Our target was a protein containing an NADPH-dependent FMN reductase-like domain.

Its sequence: MSAVLLVHHAPSPRLRRILEALERGLAHPELEGVEVESVPALATTDDHVLRADGYVLLTPANFGYMSGALKHFFDRTYYTCEGAVAGRPFALCVHGDDDTSGAVTSVERITTGWDLRPVAPALHLTGEPGGEDLDAASEIAATVAAHLLG

The binder was a nanobody, starting from this sequence: DVQLVESGGGLVQPGGSLRLSCAASGFLLIAYSVSWFRQAPGKEREFIGAIRAVSGKTYYAVSEKGRFTISRDNSKNTLYLQMNSLRPEDTAVYYCAAGPGVRDYSDEDTVDYWGQGTLVTVSS

The two are predicted to dock like this:
Amino acid sequence: MSAVLLVHHAPSPRLRRILEALERGLAHPELEGVEVESVPALATTDDHVLRADGYVLLTPANFGYMSGALKHFFDRTYYTCEGAVAGRPFALCVHGDDDTSGAVTSVERITTGWDLRPVAPALHLTGEPGGEDLDAASEIAATVAAHLLG
Amino acid sequence: DVQLVESGGGLVQPGGSLRLSCAASGFLLIAYSVSWFRQAPGKEREFIGAIRAVSGKTYYAVSEKGRFTISRDNSKNTLYLQMNSLRPEDTAVYYCAAGPGVRDYSDEDTVDYWGQGTLVTVSS
């Protein structure tokens, strides 16, 4: 059975609305048969990563970088998973008040090292997430799961 | 062995209707944002509309004003474009395209797969 791991750091109401949208996307009825694990970054282990077939990552943009929580997740899991997860589909969603590009770059350096396959360009969200922002979040998450159908 | 194959094009009189099909093989359309584009002779390719991955929500170029309808049949892995009230200026090669977009549906640079196109001619 295929599985998607959603690794998230959502410390604010805005990030939590985005997280909820990602989770709604993964719960879409068309994705029945794809298991979902939604786990905070600080609680996510290499076992979570190894047993999943695809990934969705959520982080705020903090001072031009990913959150410390997400970085800590990568620090604990990178070398154990290196070489074991290549080609698996993933998506990234980043939220900030302004420029999110540094956060995306910082995450992609690592996901490139895992040779993950992005299903779409990273989703950059700024300010108060509107309806279209939340729809895009739901869709990018659902798309990771949809790549596992088949 | 990924393919998109358009069909259903042909000659139609002004005011008429056509339904174009785009059959996908080697991948599932539900996992992609799938779009219709067209290119008239001597013109740039233009966006007609798209259907989102999974949710199936549709988006249309404003210029079409409700004459065209996009739908997807996931069981047949096929996309459709229903075109009504056709005009001579709708004469073009029609392409389906699949890409990773959750936004920027009209951006040709994000397309992963293109069909070969099907010709529609609207002429009396």
């Amino acid at each position: 059975m295929s599985a998607v791991l959603l690794v998230h750091h959502a410390p604010s109401p805005r990030l939590r609305r985005i997280l909820e949208a990602l989770e709604r996307g993964l719960a879409h009825p068309e994705l029945e048969g794809v298991e979902v694990e939604s786990v905070p970054a600080l609680a996510t282990t290499d076992d979570h990563v190894l047993r999943a077939d695809g990934y969705v990552l959520l982080t705020p943009a903090n001072f031009g970088y990913m959150s410390g929580a997400l970085k800590h997740f990568f620090d604990r899991t990178y070398y154990t998973c290196e070489g074991a997860v290549a080609g698996r589909p993933f998506a990234l969603c980043v939220h900030g008040d302004d420029d999110t590009s540094g956060a995306v770059t910082s995450v992609e350096r690592i996901t490139t090292g895992w040779d993950l396959r992005p299903v779409a360009p990273a989703l950059h969200l700024t300010g108060e997430p509107g309806g279209e922002d939340l729809d895009a979040a739901s869709e990018i998450a659902a798309t990771v799961a949809a790549h596992l159908l088949g | 062995d990924v393919q998109l194959v358009e069909s259903g094009g042909g000659l139609v009189q002004p005011g008429g209707s056509l339904r174009l099909s785009c059959a996908a093989s080697g991948f599932l359309l539900i996992a992609y944002s799938v779009s219709w584009f067209r290119q008239a002779p001597g013109k740039e390719r233009e966006f007609i509309g798209a259907i989102r991955a999974v949710s199936g929500k549709t988006y249309y170029a404003v210029s079409e004003k409700g004459r065209f309808t996009i739908s997807r049949d996931n069981s047949k892995n096929t996309l459709y474009l229903q075109m009504n009230s056709l005009r001579p200026e709708d004469t073009a090669v029609y392409y389906c395209a699949a890409g990773p977009g959750v936004r920027d549906y009209s951006d040709e640079d994000t397309v992963d797969y293109w069909g070969q196109g099907t010709l529609v001619t609207v002429s009396s």

Numbering runs sequentially along each chain, without any antibody scheme. The site followed a target helix, from acidic Glu132, Asp133, Asp135 and Glu139 to Ala142, Thr143, Ala146 and His147, and took in nearby loops and a strand. All three of the nanobody's CDR loops reached it. Nothing here was measured: the structures and binding outcomes were all computed.

## Mutant 1: I30F and R103V

We began with I30F in CDR1 and R103V in CDR3, and predicted binding was weaker. Where the binder's Ile30 had touched target Glu30, phenylalanine also reached His28 and Leu31. Valine at 103 met target Pro121, giving up arginine's contact with Leu123 and salt bridge to Asp133. Losing that charge pair may have hurt, but neither change was tried alone. The start remained the working design.

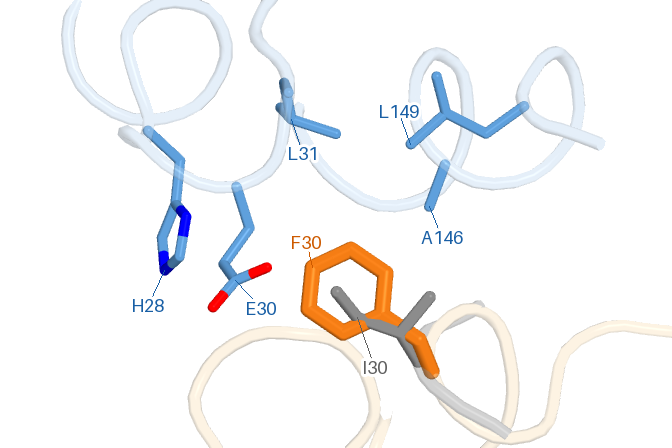
I30F near target His28, Glu30 and Leu31, with the old side chain gray, the new one orange and target residues blue. Here and below, any dashes link polar atoms that lie close in one sampled model; a bond that most other predictions lack is treated as absent in the text.

## Mutant 2: A53V

A53V, in CDR2, weakened predicted binding. Alanine's backbone had hydrogen-bonded to target Glu139; valine leaned on Thr143 instead. Glu139 also lost its hydrogen bond with binder Ser55, while gaining a salt bridge with binder Arg52. Perhaps the branched side chain sat awkwardly against the helix.

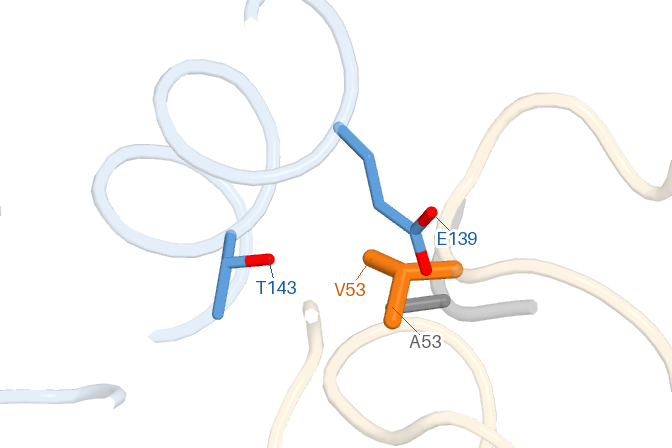
A53V beside target Glu139 and Thr143.

## Mutant 3: V54K and S55K

With V54K and S55K in CDR2, predicted binding was far weaker, and the nanobody could not be placed reliably. Its Val54 had nestled among target His28, Leu31 and Ala142, and its Ser55 had hydrogen-bonded to Glu139. Burying a charged lysine in valine's largely nonpolar niche would plausibly be costly.

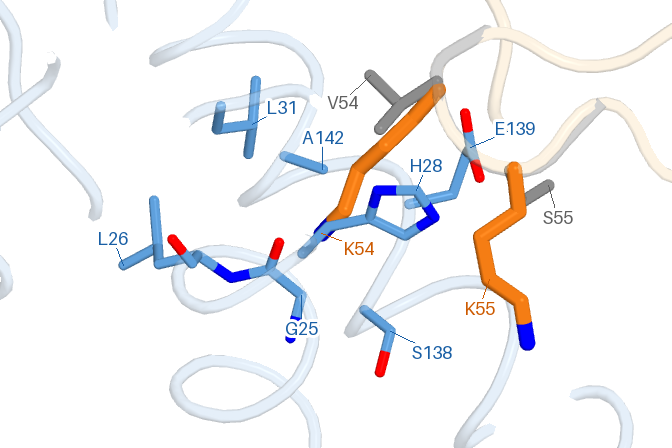
V54K and S55K laid onto the earlier pose, near target His28, Leu31, Glu139 and Ala142.

## Mutant 4: A53N and S55R

Pairing A53N with S55R left predicted binding about the same. The binder's Asn53 hydrogen-bonded to target Thr143, while its Arg55 made a salt bridge to Asp135 and touched Ser138 and Glu139. New polar contacts may only have repaid the cost of shedding water. We kept the start.

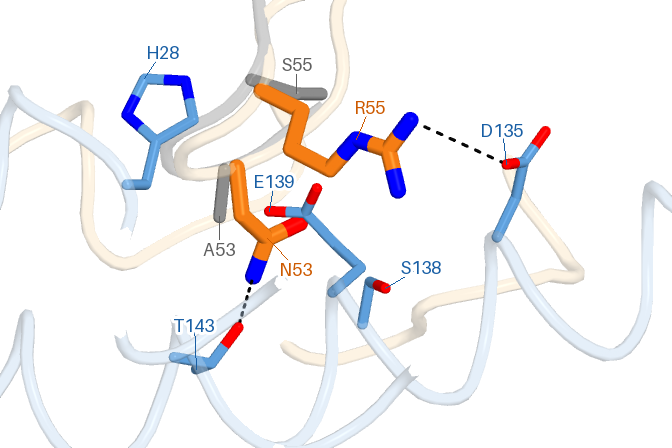
A53N and S55R with target Asp135, Ser138, Glu139 and Thr143.

## Mutant 5: I30D and Y59H

I30D and Y59H together made predicted binding much weaker, leaving no dependable pose. Binder Ile30 had rested against target Glu30, whereas Tyr59, in CDR2, only grazed Glu132. Repulsion between the new aspartate and Glu30 is a reasonable suspicion, though the pair did not isolate it.

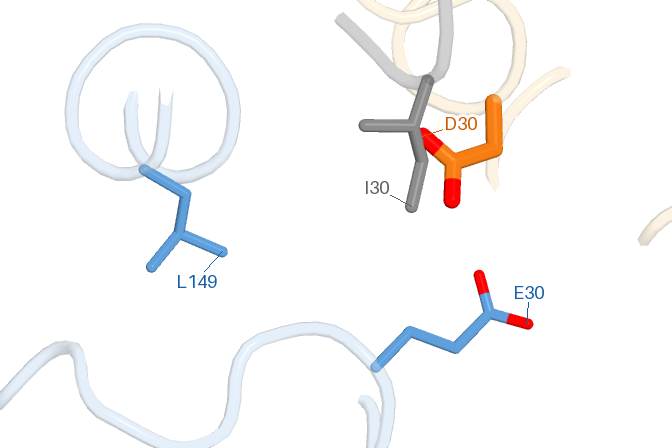
I30D near target Glu30 and Leu149.

## Mutant 6: V54N

Next came V54N alone, and predicted binding was far weaker. No trustworthy pose emerged. Asparagine is close to valine in size but polar, which suggests that the niche between target His28, Leu31 and Ala142 needed a hydrophobic occupant.

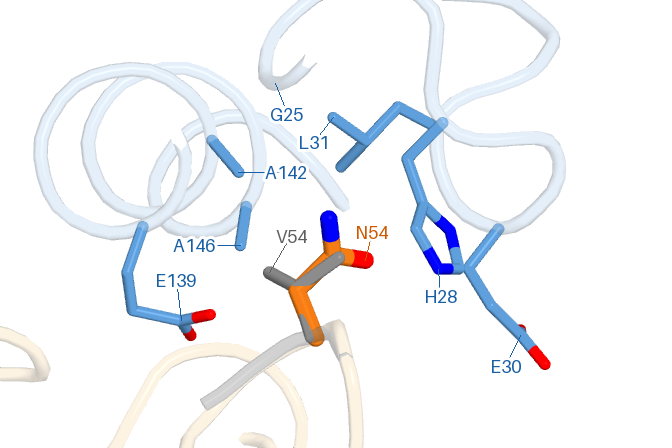
V54N laid onto the earlier pose, among target His28, Leu31 and Ala142.

## Mutant 7: L28F

The CDR1 change L28F gave weaker predicted binding. Leucine had lain against target Leu149, but phenylalanine met the terminal Gly150 instead. Glycine has no side chain to offer, so this was probably poorer hydrophobic packing.

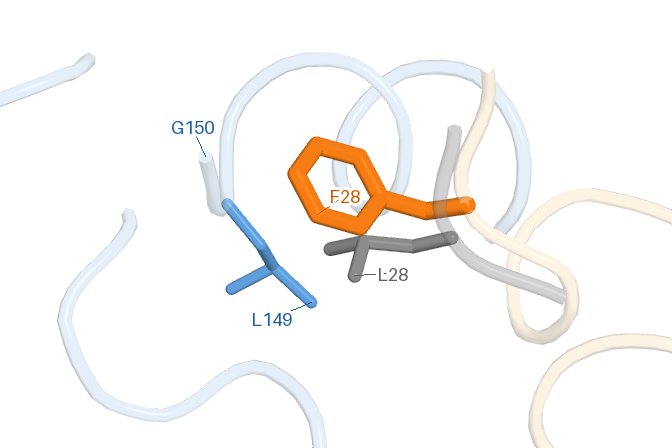
L28F beside target Leu149 and Gly150.

## Mutant 8: V34A and Y59N

With V34A in CDR1 and Y59N in CDR2, predicted binding was stronger, and this became the working design. Binder position 34 had no lasting target contact before or after, and position 59 lost its faint touch on Glu132. Elsewhere, target Glu139 gained a salt bridge with binder Arg52 and lost its hydrogen bond to the backbone of binder Ala53. These contacts did not clearly explain the gain.

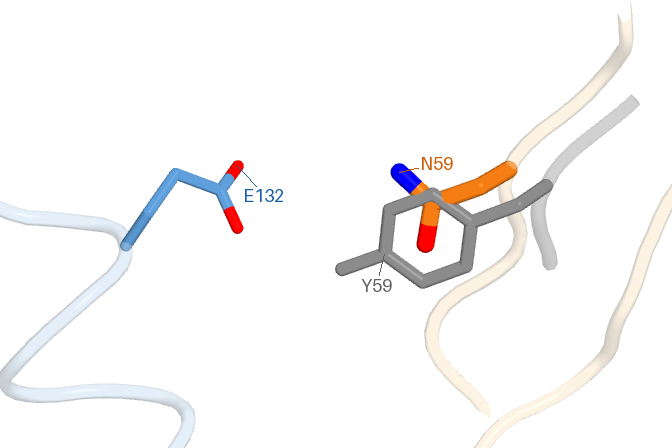
Y59N near target Glu132.

## Mutant 9: G101E

Adding G101E in CDR3 strengthened predicted binding, and we carried it forward. Glycine had made no stable contact; glutamate lay against target Glu139, despite their like charges. Binder Val54 gained contact with Thr143, and the backbones of Val54 and Ser55 hydrogen-bonded to Glu139, although Arg52 lost its bridge there. Filling space or stiffening the loop may have outweighed the repulsion.

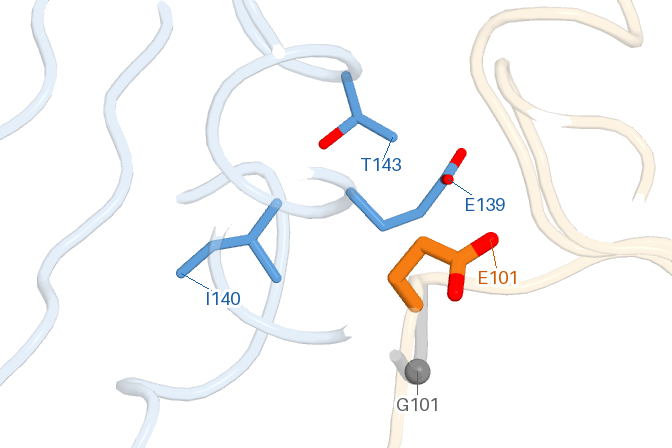
G101E with target Glu139, Ile140 and Thr143.

## Mutant 10: I30K and A53H

I30K with A53H was predicted to bind far more weakly than the working design, and its placement was uncertain. Binder Ile30 had contacted target Glu30, and Ala53 had a backbone hydrogen bond to Glu139. Lysine might seem to suit a glutamate neighbour, but lost isoleucine packing or crowding by histidine could have mattered more.

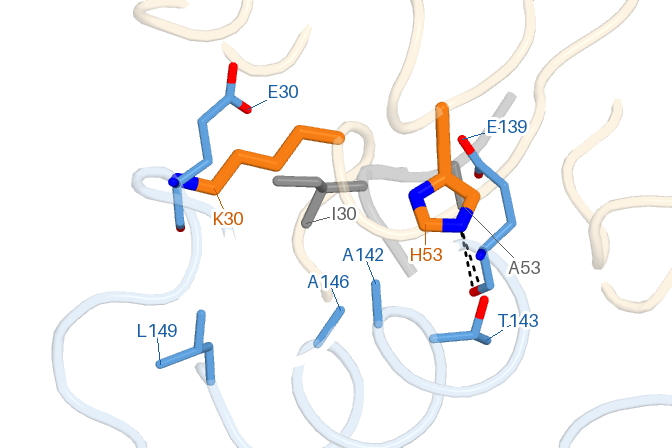
I30K and A53H near target Glu30, Glu139 and Thr143.

## Mutant 11: P100A

After P100A in CDR3, predicted binding was weaker. Proline had covered target Ala120 and Pro121, while alanine reached only Ala120. The binder's Val54 and Arg103 also lost contact with Thr143 and Ala136, respectively. The ring probably supplied both surface and loop shape, and it stayed.

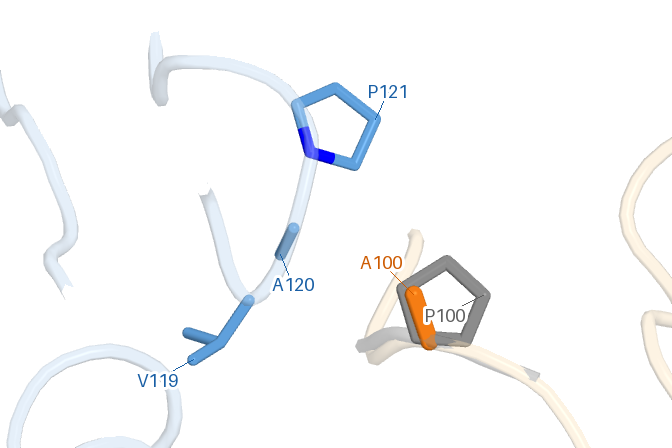
P100A beside target Val119, Ala120 and Pro121.

## Mutant 12: R52T and E101P

R52T and E101P produced essentially no shift in predicted binding. Binder Pro101 removed the like-charge pairing and spread across target Ala120, Glu139, Ile140 and Thr143. In CDR2, Thr52 still touched Glu139 but lacked arginine's salt bridge to Glu132 and hydrogen bond to the Asp135 backbone. A gain and a loss may have cancelled. Neither change was adopted here.

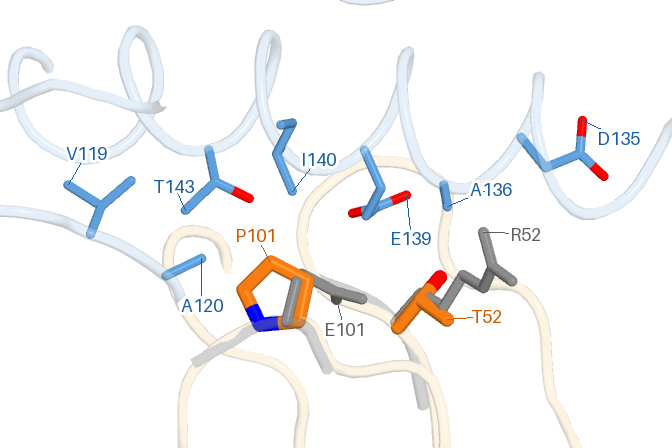
R52T and E101P with target Ala120, Asp135, Glu139, Ile140 and Thr143.

## Mutant 13: A53V

On the current working design, A53V made predicted binding far weaker. Valine kept the backbone hydrogen bond to target Glu139 and added contact with Thr143, but its binder neighbour Val54 came away from Leu31 and Thr143. The added bulk seems to have disturbed more valuable packing next door.

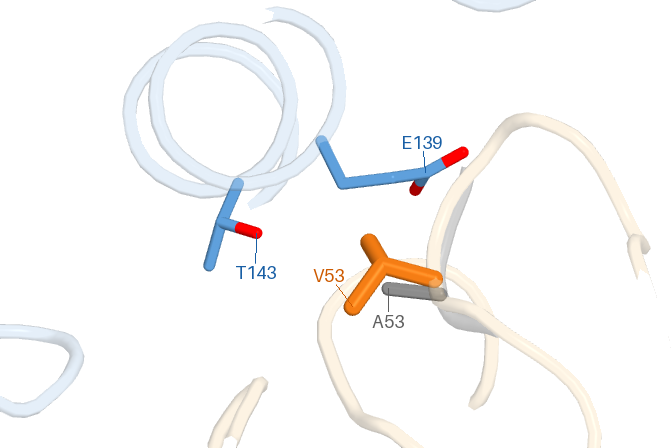
A53V with target Glu139 and Thr143.

## Mutant 14: I30L and A53P

With I30L and A53P, predicted binding held roughly level, so the working design stood. Leucine preserved the contact with target Glu30, as a similar hydrophobic residue might. Proline, lacking a backbone NH, exchanged alanine's hydrogen bond for packing against target Glu139 and Thr143, apparently an even trade.

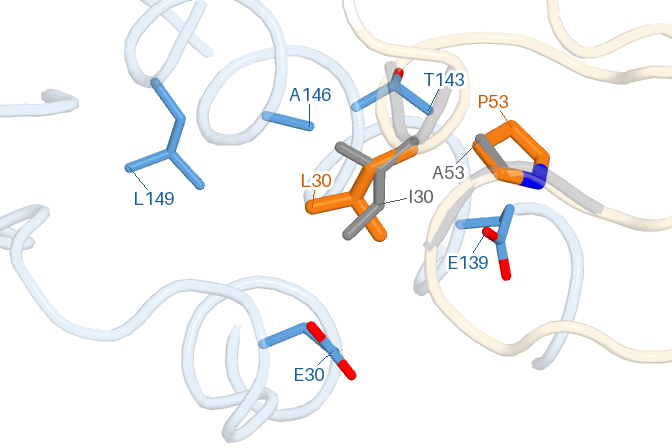
I30L and A53P near target Glu30, Glu139 and Thr143.

## Mutant 15: L28M and V54Y

Combining L28M and V54Y led to much weaker predicted binding, without a credible pose. Binder Leu28 had touched target Leu149, and Val54 had occupied its niche by Leu31 and Ala142. Tyrosine was probably too large for that space, though methionine may have contributed.

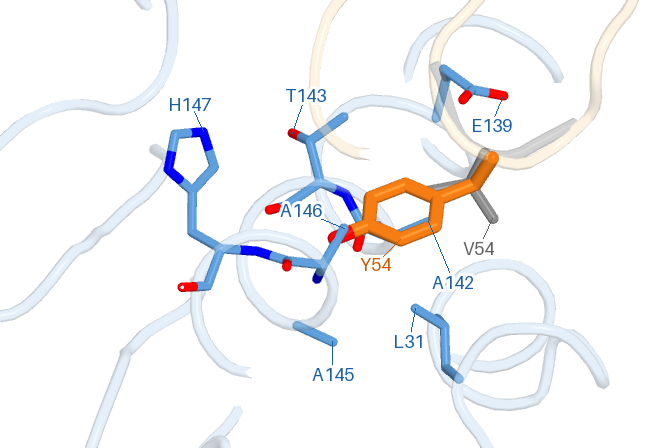
V54Y laid onto the earlier pose, near target Leu31, Ala142, Thr143 and Ala146.

## Mutant 16: E101P and Y105R

E101P and Y105R, both in CDR3, gave stronger predicted binding, and we kept both. Proline again replaced glutamate's like-charge contact with packing across target Ala120, Glu139, Ile140 and Thr143. This time binder Arg52 was present, and it regained its salt bridge to Glu139. Arg105 only brushed target Glu132, where tyrosine had made no persistent contact. The contacts pointed toward proline, but its share could not be separated from that of Y105R.

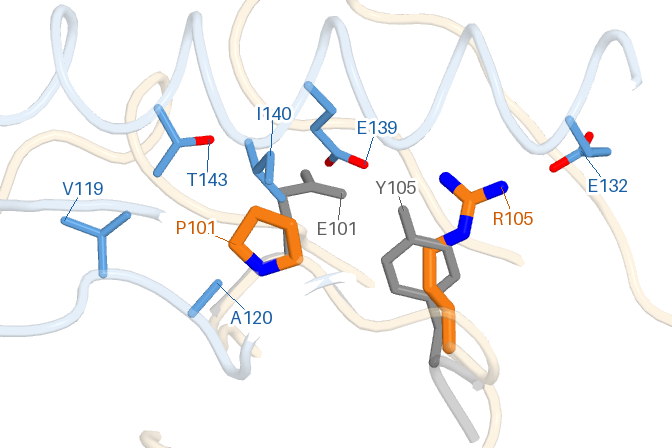
E101P and Y105R with target Ala120, Glu132, Glu139, Ile140 and Thr143.

## The design and its interface

The best design carried V34A, Y59N, G101P and Y105R relative to the start. Its predicted binding was far stronger, and its interface was modelled with confidence.

Its sequence: DVQLVESGGGLVQPGGSLRLSCAASGFLLIAYSASWFRQAPGKEREFIGAIRAVSGKTNYAVSEKGRFTISRDNSKNTLYLQMNSLRPEDTAVYYCAAGPPVRDRSDEDTVDYWGQGTLVTVSS

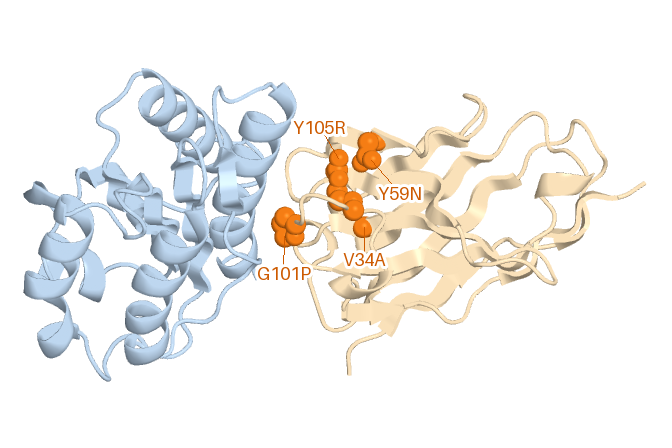
The whole final complex, with the target pale blue, the binder pale orange and side chains differing from the start as orange spheres.

So what did this target want? The predictions favored hydrophobic side chains of modest size: binder Val54 among target His28, Leu31 and Ala142, Leu28 against target Leu149, and isoleucine or leucine at binder position 30. In CDR3, they favored prolines at 100 and 101, spanning the target's Ala120 loop and the helix. Positive binder residues met the acidic stretch, with Arg52 bridging to Glu132 and Glu139, Lys57 to Asp135, and Arg103 to Asp133, although none was varied alone. The binder's Ala34, Asn59 and Arg105 arrived in favorable pairs but made little or no contact.

The predictions argued against polar or bulky residues at binder position 54, valine at 53, phenylalanine at 28 and alanine at 100. More tentatively, because those changes came in pairs, they also disfavored either charge at 30 and giving up the arginine at 103.